# Stepwise mutation of a minibinder against a gene transfer agent protein

The target is a gene transfer agent family protein from *Haematobacter*.

Target sequence: MANSFLGEVKVVANGSTFTLRLDFNAMCAFEDASGGTSSFDLLARYEVGAIRATEMRLLIWAALQHHHPDTTHETAGDVLSADGAILRRLIAAAAPATPEDAKGRRKKQ

Starting binder, the first template: SDVEVRMKYREGENGPELLFIIEYKGKEFEVFFDLEEFEIEDPENLSPEQREFFEENPQYYSVFRIFAYIYLN

The predicted pose of the binder on its target:
């Protein structure tokens, strides 16, 4: 199945294939596990390149929950180590227009 | 940061909308996002509070779009 078509991306880590999905339930899972960090704050920090390592790992963990509900934070870290661009790929799959891709029309200064 | 955002869904006059409720610099105001056009409503006619917010925090144009897409999928 095309993982990008469903807003999903795949990563091989530790010899296993993981399928990640950044959907509304993933955003809720992040907020629940973070102890109060809003997902709006998280994405705002992501957009300006200020996301923290533990936040990134927790978001990856949250994105794993749909297909891999038994994964640990440590496994999410392994996924990040296997694919350093995974969060960018996830965001692009969830919101198909990136500034570079969707904005052949990016003409604002 | 000093930005707090909450989100609500509603059926607006022009179809389904997301309502982003923003608390910034001691003020609370709203940004409406049209789910059919997939764009902030009336981007050319922002209120003074909305304009100030986006001028100082332009990353939120992208953040709201990402959330809208995630909400629909």
């Amino acid at each position: 199945m095309a993982n990008s078509f469903l807003g999903e991306v795949k990563v091989v880590a530790n010899g296993s294939t993981f399928t990640l999905r950044l959907d509304f339930n993933a955003m809720c899972a992040f907020e629940d596990a973070s102890g109060g960090t809003s997902s709006f704050d998280l994405l705002a920090r992501y957009e300006v390149g200020a996301i923290r390592a533990t936040e990134m790992r927790l978001l990856i963990w949250a994105a794993l929950q749909h297909h891999h509900p038994d994964t640990t934070h440590e496994t999410a870290g392994d996924v990040l180590s296997a694919d350093g661009a995974i969060l960018r790929r996830l965001i692009a799959a969830a919101a198909p227009a990136t500034p570079e891709d969707a904005k052949g029309r990016r003409k604002k200064q | 940061s000093d930005v707090e955002v909450r989100m609500k869904y509603r059926e607006g006059e022009n179809g389904p909308e997301l309502l982003f409720i923003i608390e910034y610099k001691g003020k609370e105001f709203e940004v409406f996002f049209d789910l059919e056009e997939f764009e902030i409503e009336d981007p050319e006619n922002l209120s003074p509070e909305q304009r100030e917010f986006f001028e100082e925090n332009p990353q939120y144009y992208s953040v709201f779009r990402i959330f809208a897409y995630i909400y629909l999928n």

All structures and effects on binding are computed, and none has been measured.

## 1. Val63→Ile, Phe67→Val and Ile70→Trp

With Val63→Ile, Phe67→Val and Ile70→Trp in the binder, predicted binding is much weaker than for the template. All three sites lie in binder helix 2: Val63 meets target Leu43 and Ala44, Phe67 meets target Phe40 and Leu43, and Ile70 meets target Leu22, Asp23 and Met27. The replacements remain hydrophobic, suggesting a problem of shape, but the variant cannot be reliably placed on the target.

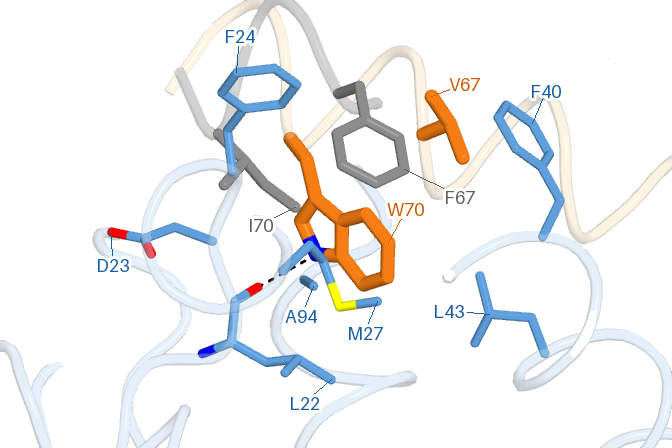
Ile70→Trp and Phe67→Val, old side chains gray and new ones orange, with target residues including Leu22, Met27, Phe40 and Leu43 in blue. The close-ups each come from a single predicted structure, whose polar contacts are dashed; the description keeps to bonds found in a majority of the models.

## 2. Ile66→Ser

Relative to the template, Ile66→Ser is predicted to strongly disfavor complex formation. Ile66, in binder helix 2, rests against target Leu43, Ile91 and Ala95. The new contacts are uncertain, but a small, polar serine probably leaves this nonpolar patch poorly covered.

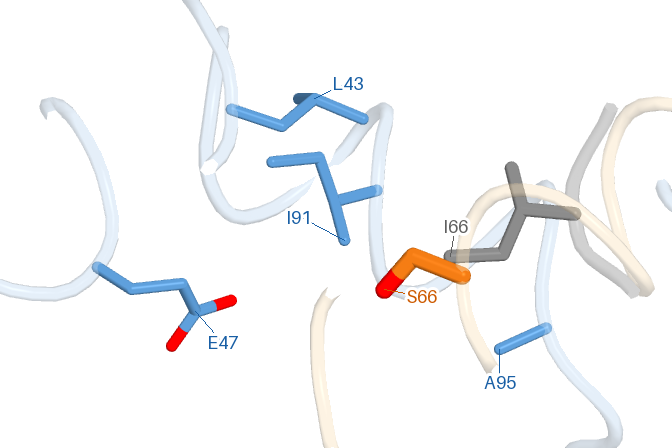
Ile66→Ser beside target Leu43, Glu47, Ile91 and Ala95.

## 3. Ile70→Phe

Ile70→Phe, when placed in the template, shifts modelled binding unfavorably. The isoleucine fits against target Leu22, Asp23 and Met27, where a broad, rigid ring may be hard to accommodate. No dependable structure of the variant confirms this.

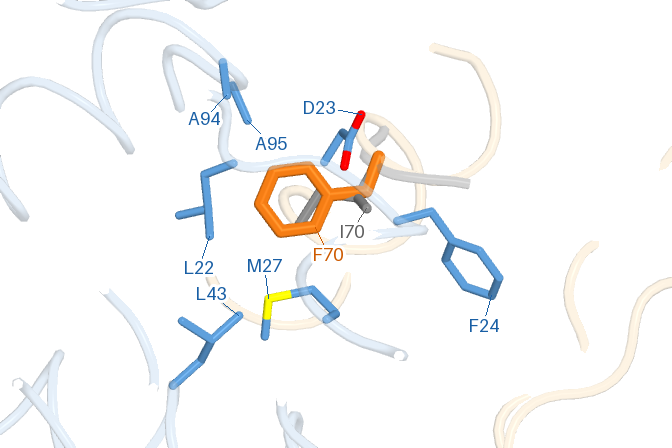
Ile70→Phe near target Leu22, Asp23, Phe24 and Met27.

## 4. Gln59→Glu and Ile66→Ala

With Gln59→Glu and Ile66→Ala in place, computed binding is much weaker than for the template. The first mutation adds a charge where binder helix 2 meets target Ala44 and Val48. The second shortens the side chain that reaches target Leu43, Ile91 and Ala95. Lost packing at position 66 would agree with step 2, although the new interface is uncertain and neither mutation is isolated.

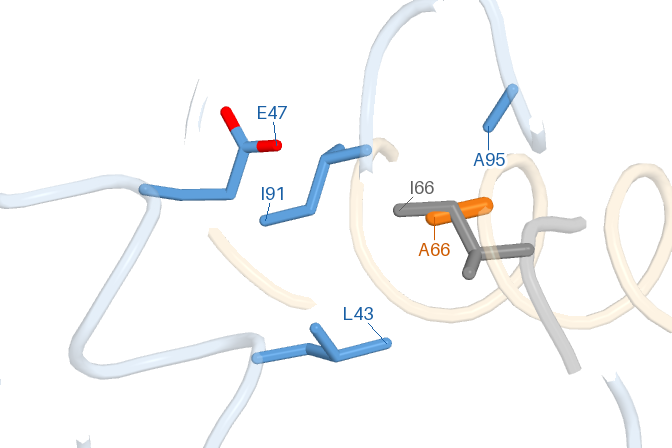
Ile66→Ala with target Leu43, Glu47, Ile91 and Ala95.

## 5. Ile40→Thr and Ser62→Tyr

Relative to the template, Ile40→Thr with Ser62→Tyr is expected to disfavor complex formation. Binder Ile40, in strand 4, has no consistent target contact, whereas binder Ser62, in helix 2, hydrogen-bonds to target Glu47. Tyrosine carries its hydroxyl much farther out and may lose that bond, while threonine could disturb the binder's own packing. The complex is too uncertain to tell.

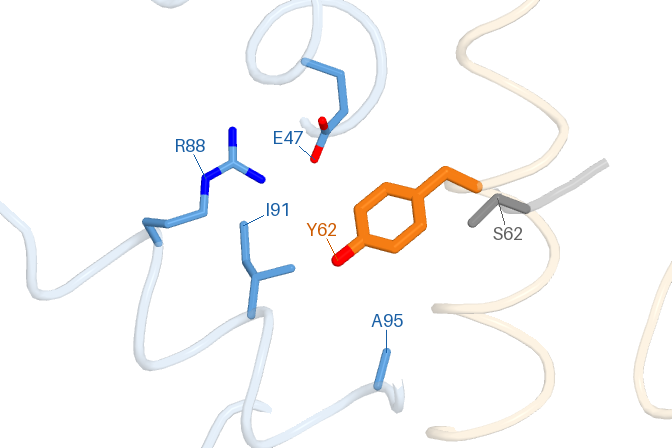
Ser62→Tyr near target Glu47, Arg88, Ile91 and Ala95.

## 6. Val3→Met

Val3→Met leaves predicted binding about where it was and is not kept. In binder strand 1, the valine only grazes target Asp41, and the methionine finds no lasting partner, as might be expected at the edge of an interface.

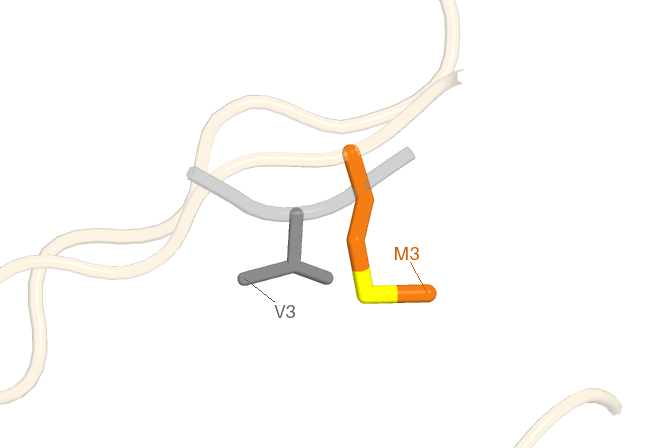
Val3→Met, with no target residue close enough to draw.

## 7. Val63→Met, Ile66→Ser and Phe67→Tyr

With Val63→Met, Ile66→Ser and Phe67→Tyr in place, modelled binding is far weaker than for the template. All three original side chains touch target Leu43, and their replacements cannot be located with confidence. Ser66 causes a large predicted loss by itself in step 2, so this result says little about the other two mutations.

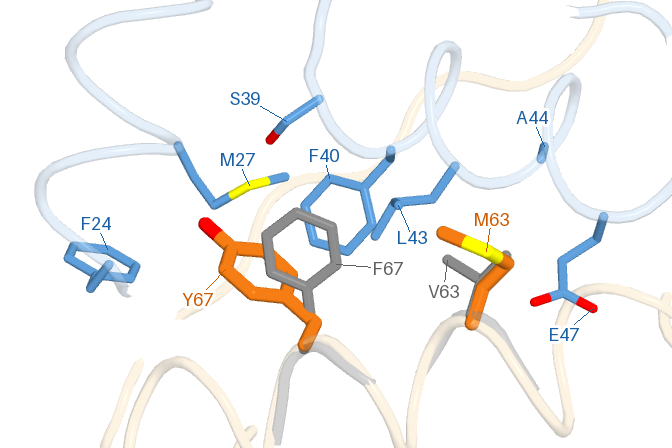
Phe67→Tyr and Val63→Met, with the variant laid onto the template's pose, near target Phe40, Leu43 and Ala44.

## 8. Ser62→Tyr and Tyr69→Leu

Relative to the template, Ser62→Tyr with Tyr69→Leu is predicted to disfavor complex formation. The serine that bonds to target Glu47 is again replaced, and binder helix 2 also loses the ring lying against target Ala95 and Pro96. Aromatic rings often stack well on proline, so either change could matter, and the new contacts are unresolved.

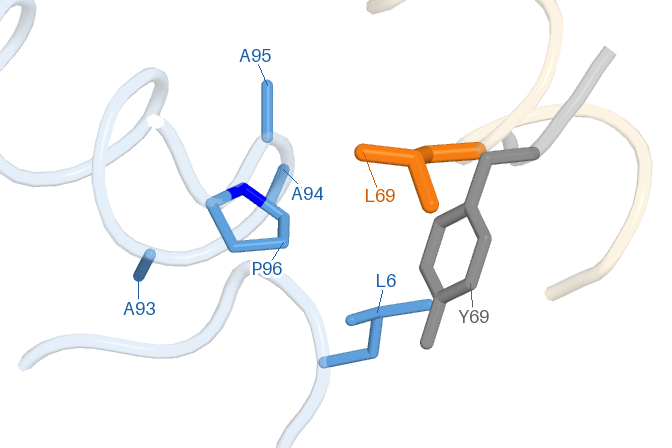
Tyr69→Leu beside target Ala94, Ala95 and Pro96.

## 9. Ser1→Tyr, Tyr60→Phe and Tyr71→Phe

Ser1→Tyr, Tyr60→Phe and Tyr71→Phe together shift computed binding very unfavorably. The binder's terminal Ser1 brushes target Asp41, while its helical Tyr60 and Tyr71 contact target Ala44 and Phe24, respectively. Both rings survive and lose only their hydroxyls. The old contacts do not explain so large an effect, and no trustworthy new ones are available.

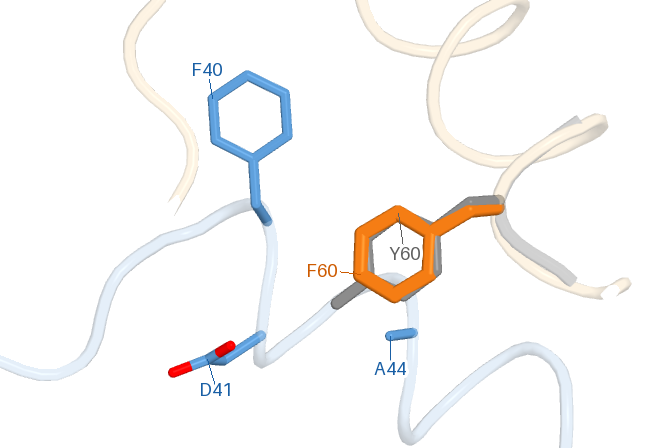
Tyr60→Phe, with the variant superimposed on the template's pose, near target Phe40, Asp41 and Ala44.

## 10. Ser62→Ala and Ile66→Leu

With Ser62→Ala and Ile66→Leu in place, expected binding is much weaker than for the template. Alanine cannot form serine's side-chain hydrogen bond to target Glu47, and leucine would present different branching to target Leu43, Ile91 and Ala95. The variant has no well-defined placement, and the two effects cannot be separated.

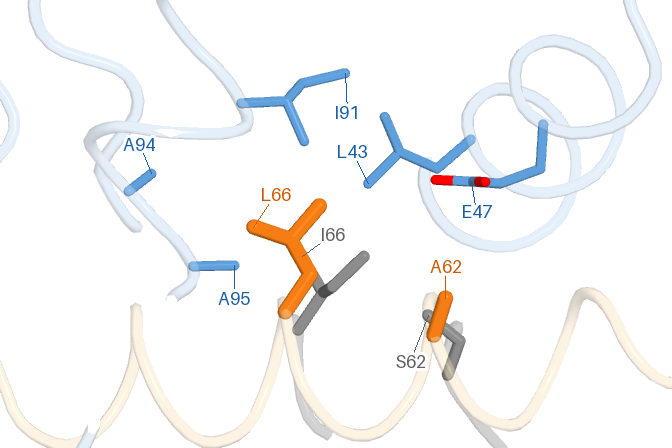
Ile66→Leu and Ser62→Ala near target Leu43, Glu47, Ile91 and Ala95.

## 11. Val63→Pro, Ile66→Val and Ile70→Val

Relative to the template, Val63→Pro, Ile66→Val and Ile70→Val are predicted to strongly disfavor complex formation. Proline may distort binder helix 2 opposite target Leu43 and Ala44, while the valines have less reach toward target Ile91 and Met27. Both explanations are tentative because the bound arrangement is unclear.

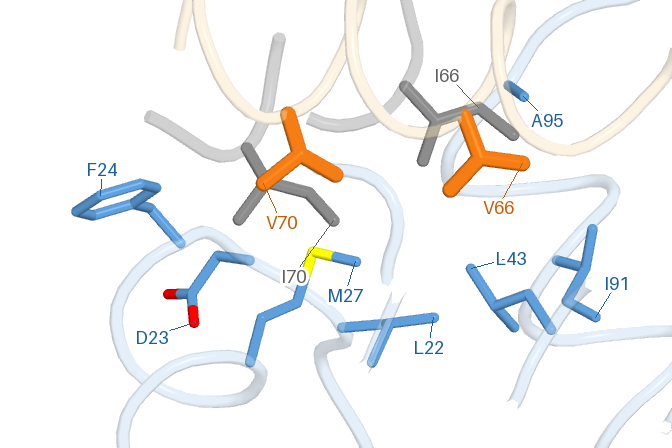
Ile70→Val and Ile66→Val near target Leu22, Met27, Leu43 and Ile91.

## 12. Phe64→Val

Phe64→Val, when placed in the template, sharply weakens modelled binding. Phe64, in binder helix 2, leans against target Phe40. Valine is probably too short to replace this ring-to-ring contact and is also less suited to a helix, though its own contacts remain undetermined.

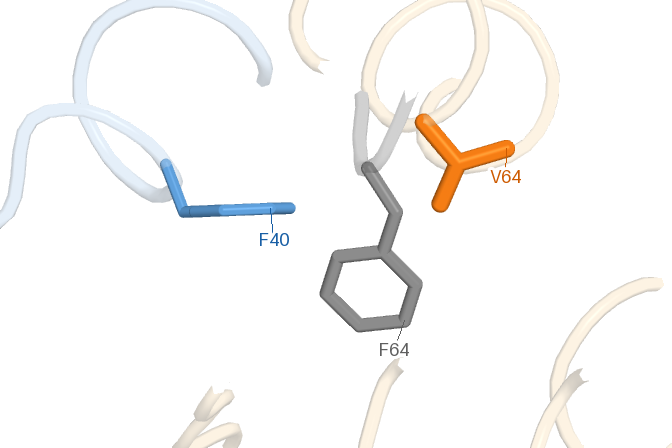
Phe64→Val beside target Phe40.

## 13. Phe64→Leu, Ile66→Leu and Phe67→Leu

With Phe64→Leu, Ile66→Leu and Phe67→Leu in place, predicted binding is far weaker than for the template. Two rings that meet target Phe40 disappear, the side chain facing target Ile91 changes shape, and no reliable complex emerges. Leucine is hydrophobic and favors helices, so those properties alone appear insufficient across these sites.

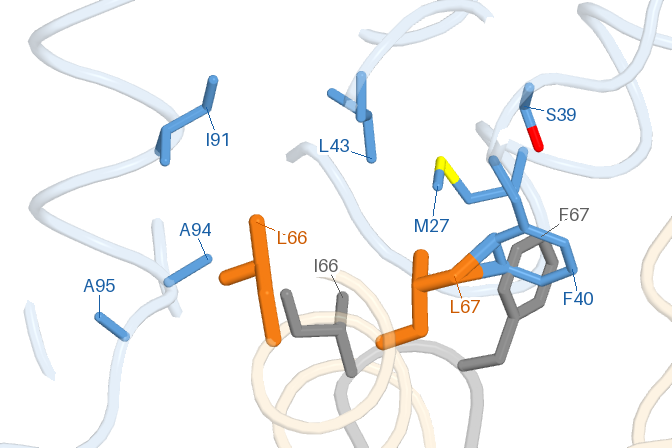
Ile66→Leu and Phe67→Leu near target Phe40, Leu43 and Ile91.

## 14. Phe67→Met

Relative to the template, Phe67→Met is predicted to strongly favor complex formation, and this variant becomes the template. Methionine keeps the contacts with target Phe40 and Leu43 and adds target Ser39. Its flexible, unbranched chain may follow this surface better than a rigid ring does. Valine, tyrosine and leucine appear here only alongside other mutations, so their individual effects are unknown.

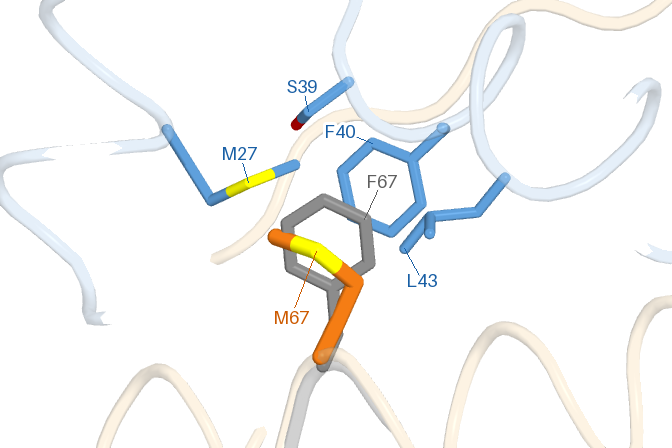
Phe67→Met with target Met27, Ser39, Phe40 and Leu43.

## 15. Glu36→Arg and Asn73→Leu

Glu36→Arg and Asn73→Leu, when placed in the Met67 template, shift computed binding favorably, and both are carried forward. At the binder's C terminus, asparagine only skims target Leu6, Gly7 and Arg21 through Asp23, whereas leucine settles against target Leu6, Asp23 and Ala94.

In a binder loop, Glu36 has no regular target partner, and arginine brings a potentially repulsive charge near target Arg105. Binder Met67 also loses contact with target Ser39. The leucine's packing is a plausible source of the gain, but neither mutation is tested alone.

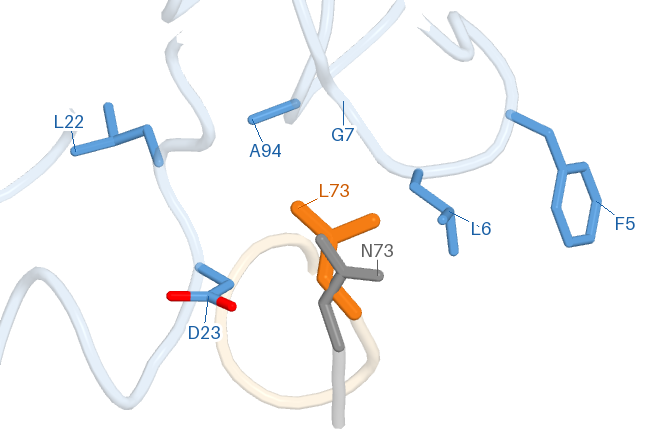
Asn73→Leu near target Leu6, Gly7, Asp23 and Ala94.

## 16. Phe20→Tyr, Arg36→Asp and Gln59→Glu

With Phe20→Tyr, Arg36→Asp and Gln59→Glu in place, predicted binding is stronger than for the template, and all three are kept. Binder Asp36 trades the like-charge approach to target Arg105 for a salt bridge with target Arg106. Binder Tyr20, in strand 2, still meets target Phe40, and binder Glu59 still meets target Ala44 and Val48.

Elsewhere, binder Phe38, Met67 and Tyr69 gain contacts with target Pro96, Ser39 and Ala94, respectively, while binder Ile66 and Ile70 lose packing against target Ala95 and Phe24. The salt bridge may contribute, but no mutation is isolated. The apparent tolerance of Glu59 suggests that Ala66 is the greater liability in step 4.

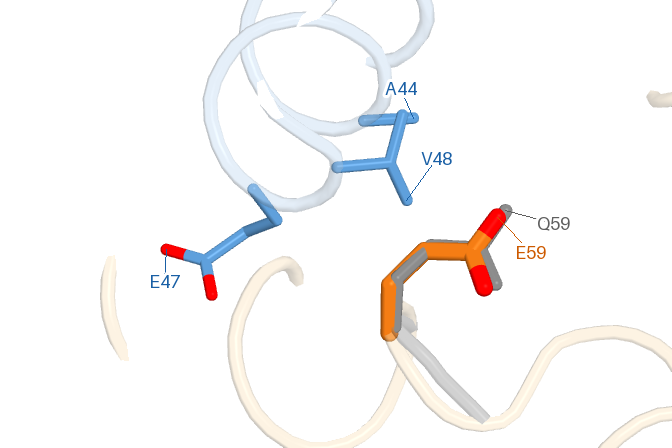
Gln59→Glu, with the old binder laid onto the new pose, beside target Ala44, Glu47 and Val48.

## Final design and target preferences

The best design comes from step 16 and is predicted to bind far better than the start, with a confidently modelled interface. It carries Phe20→Tyr, Glu36→Asp, Gln59→Glu, Phe67→Met and Asn73→Leu.

Final sequence: SDVEVRMKYREGENGPELLYIIEYKGKEFEVFFDLDEFEIEDPENLSPEQREFFEENPEYYSVFRIMAYIYLL

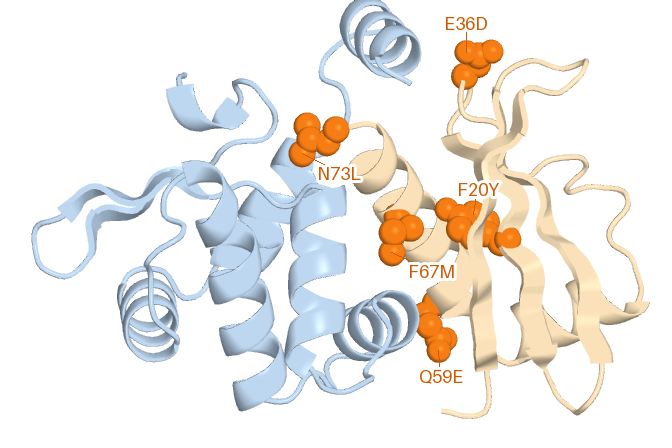
The final complex, target pale blue and binder pale orange, with side chains that differ from the start as orange spheres.

The predictions favor a closely fitted hydrophobic face on binder helix 2. Single mutations support aromatic Phe64 against target Phe40, branched Ile66 against target Leu43 and Ile91, flexible Met67 against target Phe40 and Leu43, and Ile70 against target Leu22 and Met27. Combined mutations give less direct support to a small hydrogen-bonding side chain at binder position 62, a ring at 69, leucine at 73, and an acid at 36 facing target Arg106.

The predictions argue against small or polar side chains at binder position 66, loss of the ring at 64, and bulky rings at 70 and probably 62. Exchanging several hydrophobic residues of this helix at once is disfavored in every combination tried, which suggests that shape matters here as well as hydrophobicity.